# Side-chain chemistry of a minibinder for a Gemella Rpn family protein

A helical surface rich in glycine and isoleucine poses a mixed chemical problem: a binder must cover flat patches and branched nonpolar side chains while accommodating the glutamates and lysines beside them. Here that surface belonged to the Rpn family recombination-promoting nuclease/putative transposase from Gemella. All structures, and every gain, loss or lack of change described, were computed rather than measured.

Target sequence: MFDELTRQQDHYWASLIYAQEEARAKGLAQGIEEGIEQGIEQGKITAIVNLVKEGIISKELGAQKLNLSEQEFELYL

Starting binder: QKKAIEEVIDAYLEFEEELKDTFKRLFRKAYKKGGGSPPPLLFLKYDLIHTFQPEHKITQKMLKKILKKLQQ

Computed backbone of the complex, before any changes:
Amino acid sequence: MFDELTRQQDHYWASLIYAQEEARAKGLAQGIEEGIEQGIEQGKITAIVNLVKEGIISKELGAQKLNLSEQEFELYL
Amino acid sequence: QKKAIEEVIDAYLEFEEELKDTFKRLFRKAYKKGGGSPPPLLFLKYDLIHTFQPEHKITQKMLKKILKKLQQ
């Protein structure tokens, strides 16, 4: 199974590890803002995916609310 | 009604965006008060993601309840 969206997320995390360690001296505010933004985005994706998995909303609606094509959204399922 | 369902989802997504500012203020304050060196940016990010999980679960349960009522 090709899981391009999951690979893109894993690749993004790996790239951030190196960049964030180099930017450690940049300061507390930047780390807090980036961490909170990523945490909120992960939470929104998880919530919509769970609604679709439980049959509460359609895949079409879930993909629309995350601004994804249905093919991209299916990779999260 | 489908329009009402979409409005509830939009309100939920907007609510999650509003949490960003509140959490930024709270965590800035908490780390300043600690007086210690800030952790590496990666560890801070990972800590914040884990800190949000209980709040996301509660908000997600409320979202699910509201949507199920609208579908009846």

The binder comprised two helices joined by a loop. Each mutant was made from and compared with the best design so far, called the reference. Residues belong to the binder unless assigned to the target.

## The helix faces at the centre of the site

The K2Q/L13F mutant was a far poorer predicted binder than the starting design. In helix 1, L13 had rested against target K44, I48 and K65, whereas K2 had no steady partner. The mutant could not be placed reliably on the target, so its contacts offered no explanation.

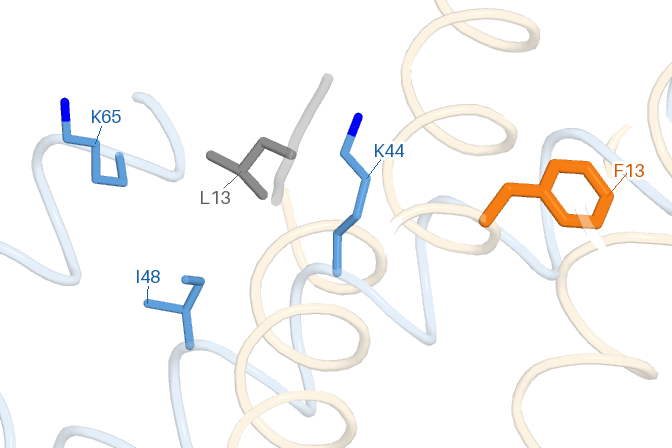
L13F overlaid on the earlier pose, with the old side chain gray, the new one orange and target K44, I48 and K65 blue. Dashes in these pictures mark polar contacts in a single prediction; the text follows the consensus of the predictions, so the two can differ.

E16M with Q71L was predicted to stabilize the complex, and this mutant became the reference. E16 had touched only target K44, while M16 also reached target I40 and G43 in a shifted pose. Flexible, nonpolar methionine plausibly suited the flat patch at the glycine. Near the end of helix 2, L71 stayed against target I56 but lacked the glutamine's hydrogen bond to its backbone. The two contributions were not separated.

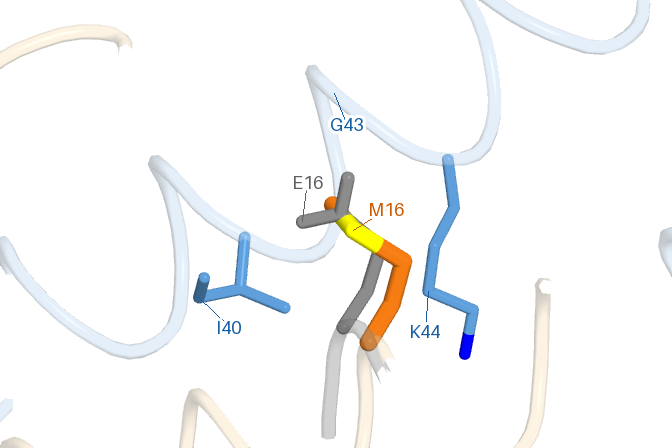
E16M beside target I40, G43 and K44.

Combining K45R and F52L left predicted binding about the same, and neither was kept. Neither helix 2 position had a steady partner in the reference. R45 still had none, while L52 met target G39 and I40 and, as the pose moved, H56 hydrogen-bonded to the backbone of target G43. These added contacts brought no evident benefit.

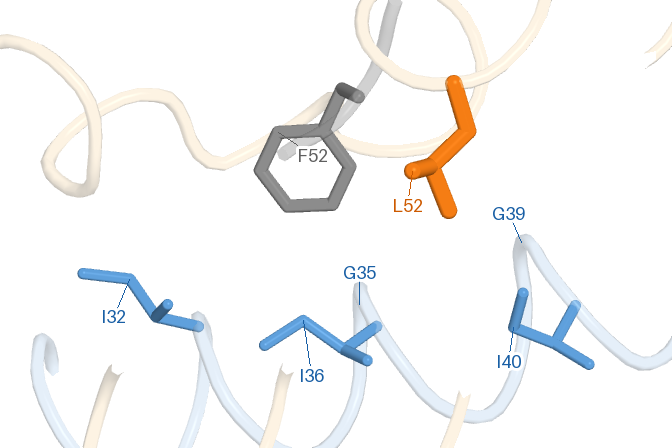
F52L near target I36, G39 and I40.

L13F paired with K68L was also predicted to be neutral, leaving the reference in place. The larger F13 retained target K44, I48 and K65 and extended to target L66, while L68 lay against target I56 as the lysine had. An aromatic ring could therefore fit at position 13 in this background.

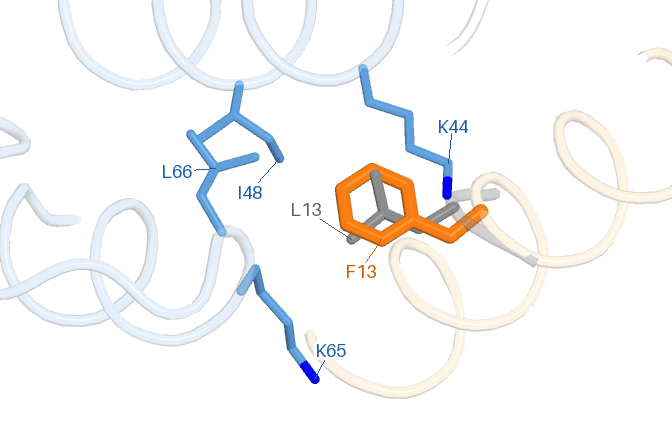
L13F among target K44, I48, K65 and L66, with the old binder overlaid on the new pose.

Together, L13A, R28H, Q60L and K64Q were predicted to destabilize the complex greatly and were discarded. No dependable pose emerged. Alanine shortened the side chain that had met target K44, I48 and K65, and the charges that paired R28 with target E33 and K64 with target E54 were replaced. Q60 had only grazed target G43 and A47. Losses of packing and salt bridges may have compounded each other.

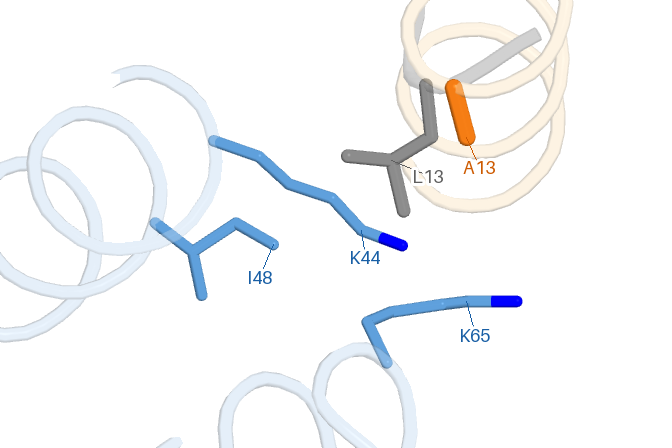
L13A with target K44, I48 and K65.

## The helix flanks and the loop end

The E17D/Y31A/T51Q/Q60A mutant was a comparable predicted binder and was not adopted. The shorter D17 preserved the salt bridge to target K44 without lying close to the like charge of target E41. The alanines gave up the contact of Y31 with target A29 and the light contacts of Q60, while position 51 remained unengaged. In the shifted pose K45 paired with target E34, so gains and losses may have cancelled.

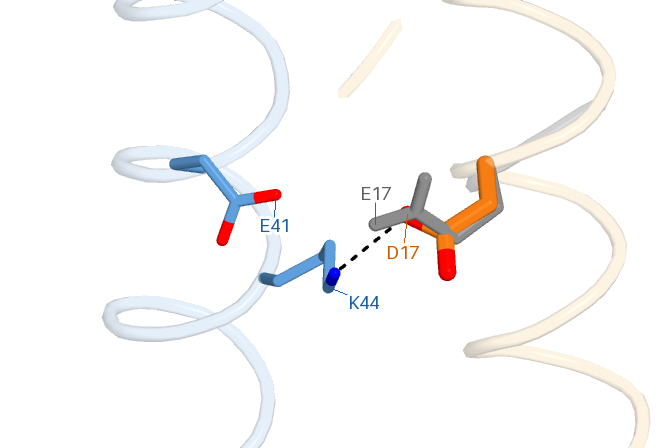
E17D near target E41 and K44.

Predicted stability was little changed by F27M with F52M, and the reference stood. The F27 ring had spanned target A29, I32 and E33, of which methionine retained only I32. Position 52 had no steady partner before or after. New contacts in the altered pose, including F23 with target W13, may have compensated.

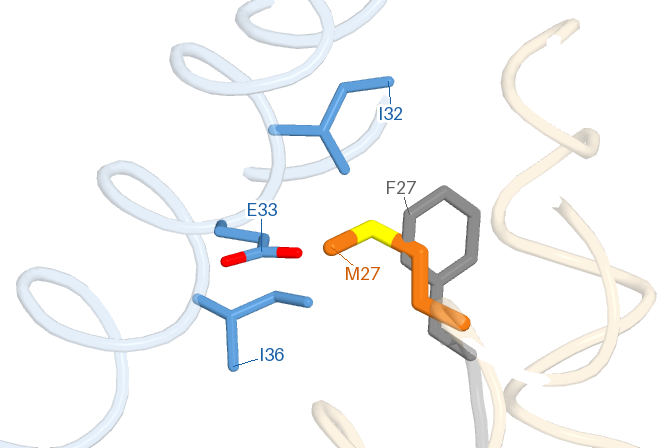
F27M beside target I32, E33 and I36, with the old binder overlaid on the new pose.

A30R and H56M produced a far better predicted binder, which became the reference. Neither position contacted the target steadily before or after, so direct contacts did not explain the gain. The pose shifted, however: F27 exchanged target A29 and E33 for target I36, L44 met target I32, and loop residue P39 met target L28. An indirect improvement in nonpolar packing was one possible cause.

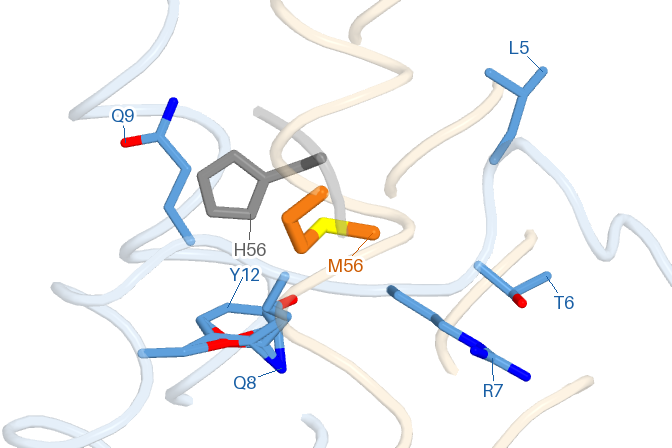
H56M with target L5, T6, R7, Q8, Q9 and Y12, the old binder overlaid on the new pose.

The L19F/K45L pair was predicted to be strongly destabilizing and was dropped. L19 in helix 1 had leaned on target I40, whereas K45 had no steady contact. The ring may have crowded the interface, or the loss of a charge may have mattered, but no reliable pose was available to distinguish these possibilities.

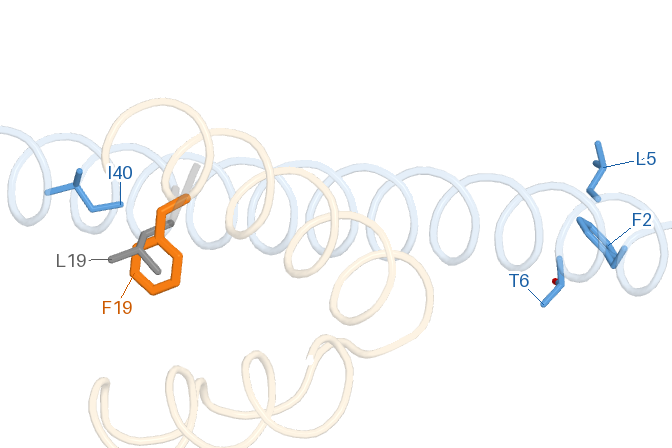
L19F with target F2, L5, T6 and I40.

A mutant carrying Y31I, E55H, M56L and Q60S was a poorer predicted binder and was set aside. I31 lost the tyrosine's contact with target I32. Q60 had hydrogen-bonded to the backbone of target G43 and rested on target A47; serine, apparently too short, only brushed the latter. L56 skimmed target G39 and I40, and position 55 stayed unengaged.

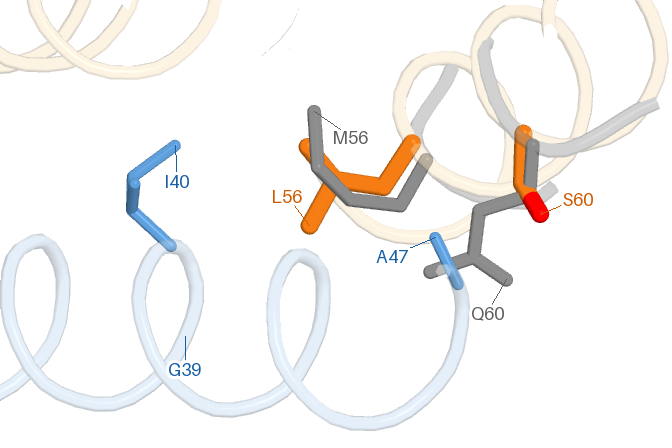
Q60S and M56L near target G39, I40 and A47, with the old binder overlaid on the new pose.

## The target's isoleucine ridge

L13F, L19I, K20A and P39E were jointly predicted to stabilize the complex, and all were carried forward. F13 kept the leucine's partners, target K44, I48 and K65. A20 retained target I40 but no longer reached target E37, while I19 and E39 lost their predecessors' contacts with target I40 and L28, respectively. As the binder shifted, I9 gained target I48, and Y31 and P40 gained target L28. A smaller residue at position 20 may have eased this repositioning, although its effect was not isolated.

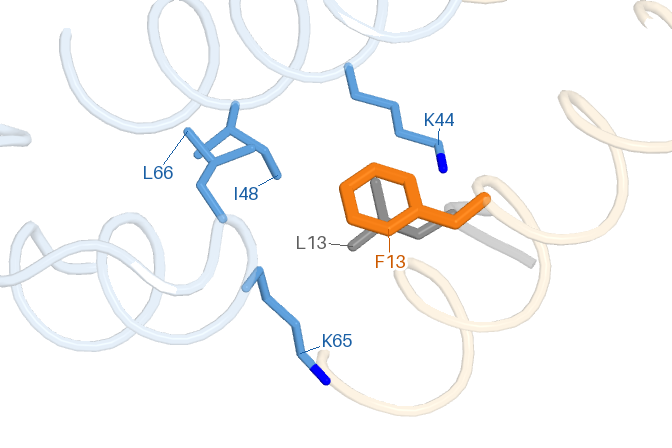
L13F surrounded by target K44, I48, K65 and L66.

Adding K2Q and F52L gave a better predicted binder and a new reference. Q2 lightly touched target L61. F52 had by now come to cover target I36, G39 and I40; leucine kept only target I36, but neighbouring L48 gained that residue too, and M56 reached target G43. The smaller side chain may have let helix 2 settle more evenly. Both substitutions had appeared in discarded mutants, suggesting that their effects depended on the surrounding sequence.

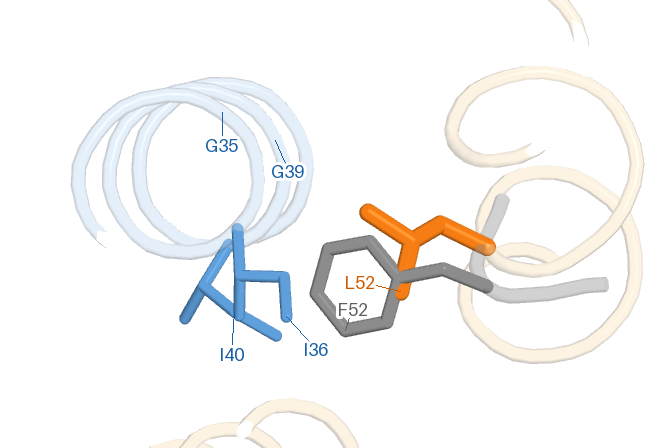
F52L facing target G35, I36, G39 and I40.

For D10Q with A20Y, the prediction was a large destabilization, and the reference was retained. Neutral Q10 barely reached target K65, with which the aspartate had formed a salt bridge. Y20 spread beyond target I40 onto target I36 and E37, while K24 lost its salt bridge to that glutamate. The tyrosine's added packing apparently did not make up for the lost charge pairs.

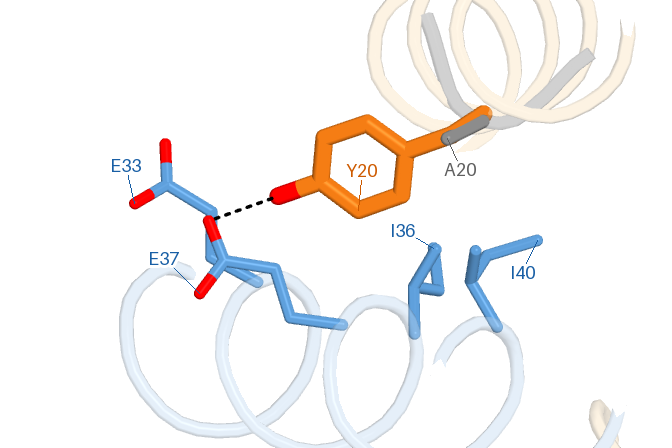
A20Y alongside target E33, I36, E37 and I40.

The Y31A/Q60A mutant was a much poorer predicted binder and was not kept. A31 held target L28 but lost target I32. A60 lost the hydrogen bond to the target G43 backbone and the contact with target T46, and scarcely touched target A47. Salt bridges from K24 to target E33 and from K68 to target E54 also disappeared. Both alanines had been tolerated earlier among other substitutions, perhaps because Y31 and Q60 were then less engaged.

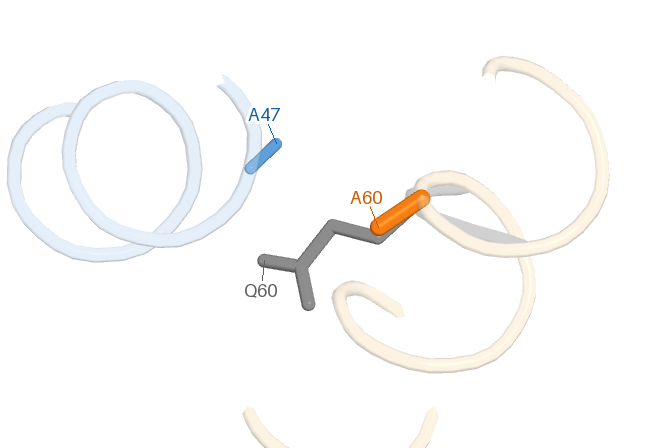
Q60A opposite target A47, with the old binder overlaid on the new pose.

A20L combined with F23I was predicted to destabilize the complex severely, so neither was retained. I23 met target I36 as phenylalanine had, and L20 added target I36 and E37 to the alanine's contact with target I40. The pose shifted, and K24 lost both target I36 and its salt bridge to target E33. As with tyrosine, bulk at position 20 may have displaced the lysine one turn away.

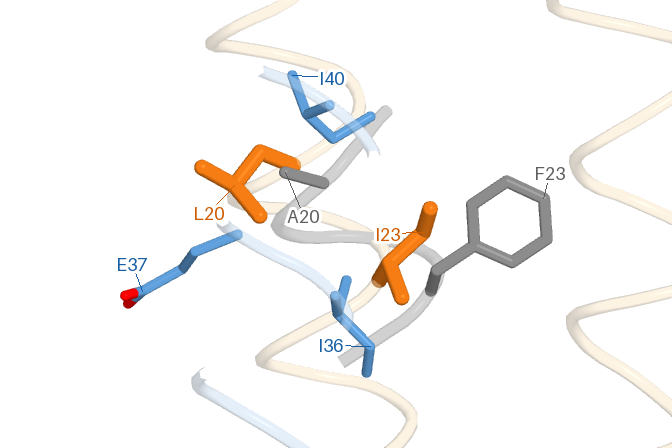
A20L and F23I against target I36, E37 and I40.

## The polar margins

Y12W and Q60R yielded a poorer predicted binder, leaving the reference unchanged. W12 added target K44 to the tyrosine's contact with target A47. R60 stayed on target T46 and A47 but lacked the hydrogen bond to the backbone of target G43, a residue that M16 also ceased to touch. The larger side chains may have fitted this shallow surface less well.

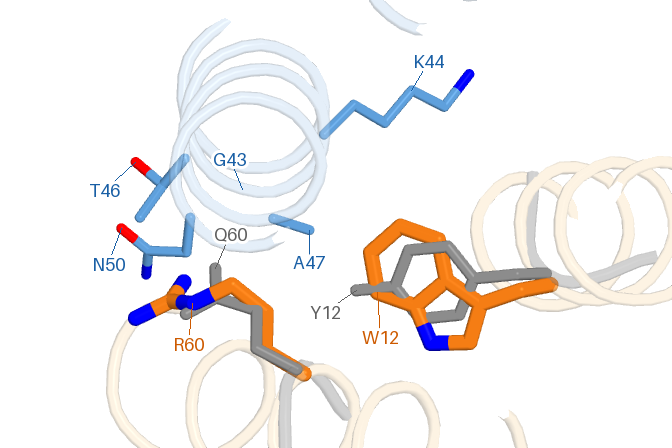
Q60R and Y12W near target G43, K44, T46, A47 and N50.

With I5W and K24H, the complex was predicted to be far less stable, and the mutant was rejected. I5 had only skirted target I57 and L61, whereas K24 had lain across target I36 and formed salt bridges to target E33 and E37. No trustworthy pose was obtained. Histidine, shorter and mostly uncharged, probably could not replace the lysine, though the bulky tryptophan may also have contributed.

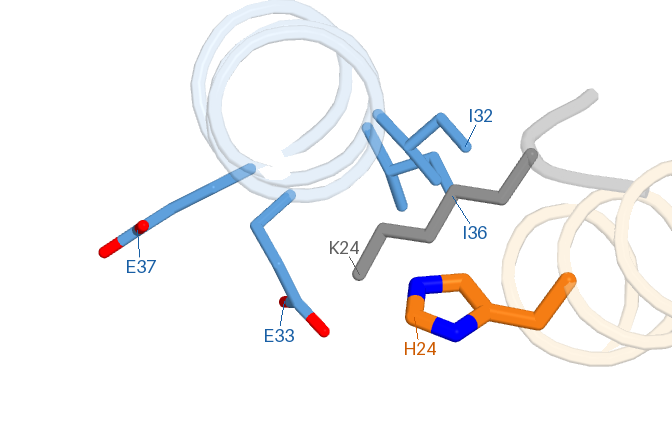
K24H with target I32, E33, I36 and E37.

## The interface as a whole

The best design carried K2Q, L13F, E16M, L19I, K20A, A30R, P39E, F52L, H56M and Q71L. It was a far better predicted binder than the starting design, with a confidently modelled interface.

Final binder: QQKAIEEVIDAYFEFMEEIADTFKRLFRKRYKKGGGSPEPLLFLKYDLIHTLQPEMKITQKMLKKILKKLLQ

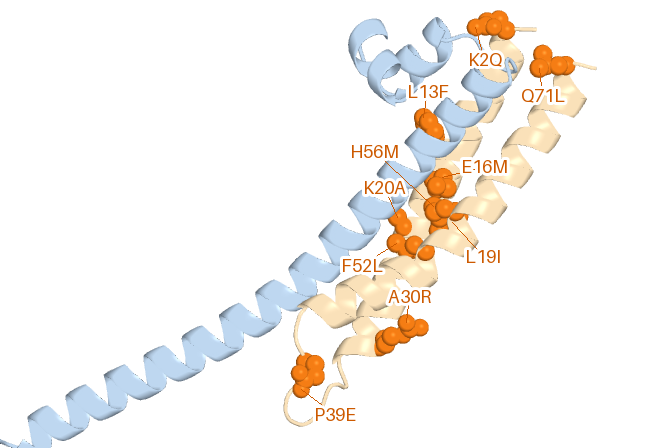
The final complex, with the target pale blue, the binder pale orange and side chains differing from the start as orange spheres.

The predictions favored a continuous, largely nonpolar face. On helix 1, I9 and F13 covered target I48, flexible M16 lay over target I40 and G43, and aromatic F23, F27 and Y31 followed target I36, I32 and L28. Helix 2 supplied leucines at 41, 44, 48 and 52 and methionine at 56 along the same ridge, with L63 and L67 on target L51.

Around this face, the favored design placed complementary charges: D10 and E17 against target K65 and K44, K24 against target E33 and E37, R28 against target E33, and K64 and K68 against target E54. Q60 provided a hydrogen bond to the target backbone.

Because substitutions came in groups, preferences at single positions remained inferences. The predictions favored keeping position 20 small, position 13 large and hydrophobic, and Y31 and Q60 intact once engaged. They argued against removing paired charges, or adding bulk that gained local contacts at the expense of neighbouring salt bridges.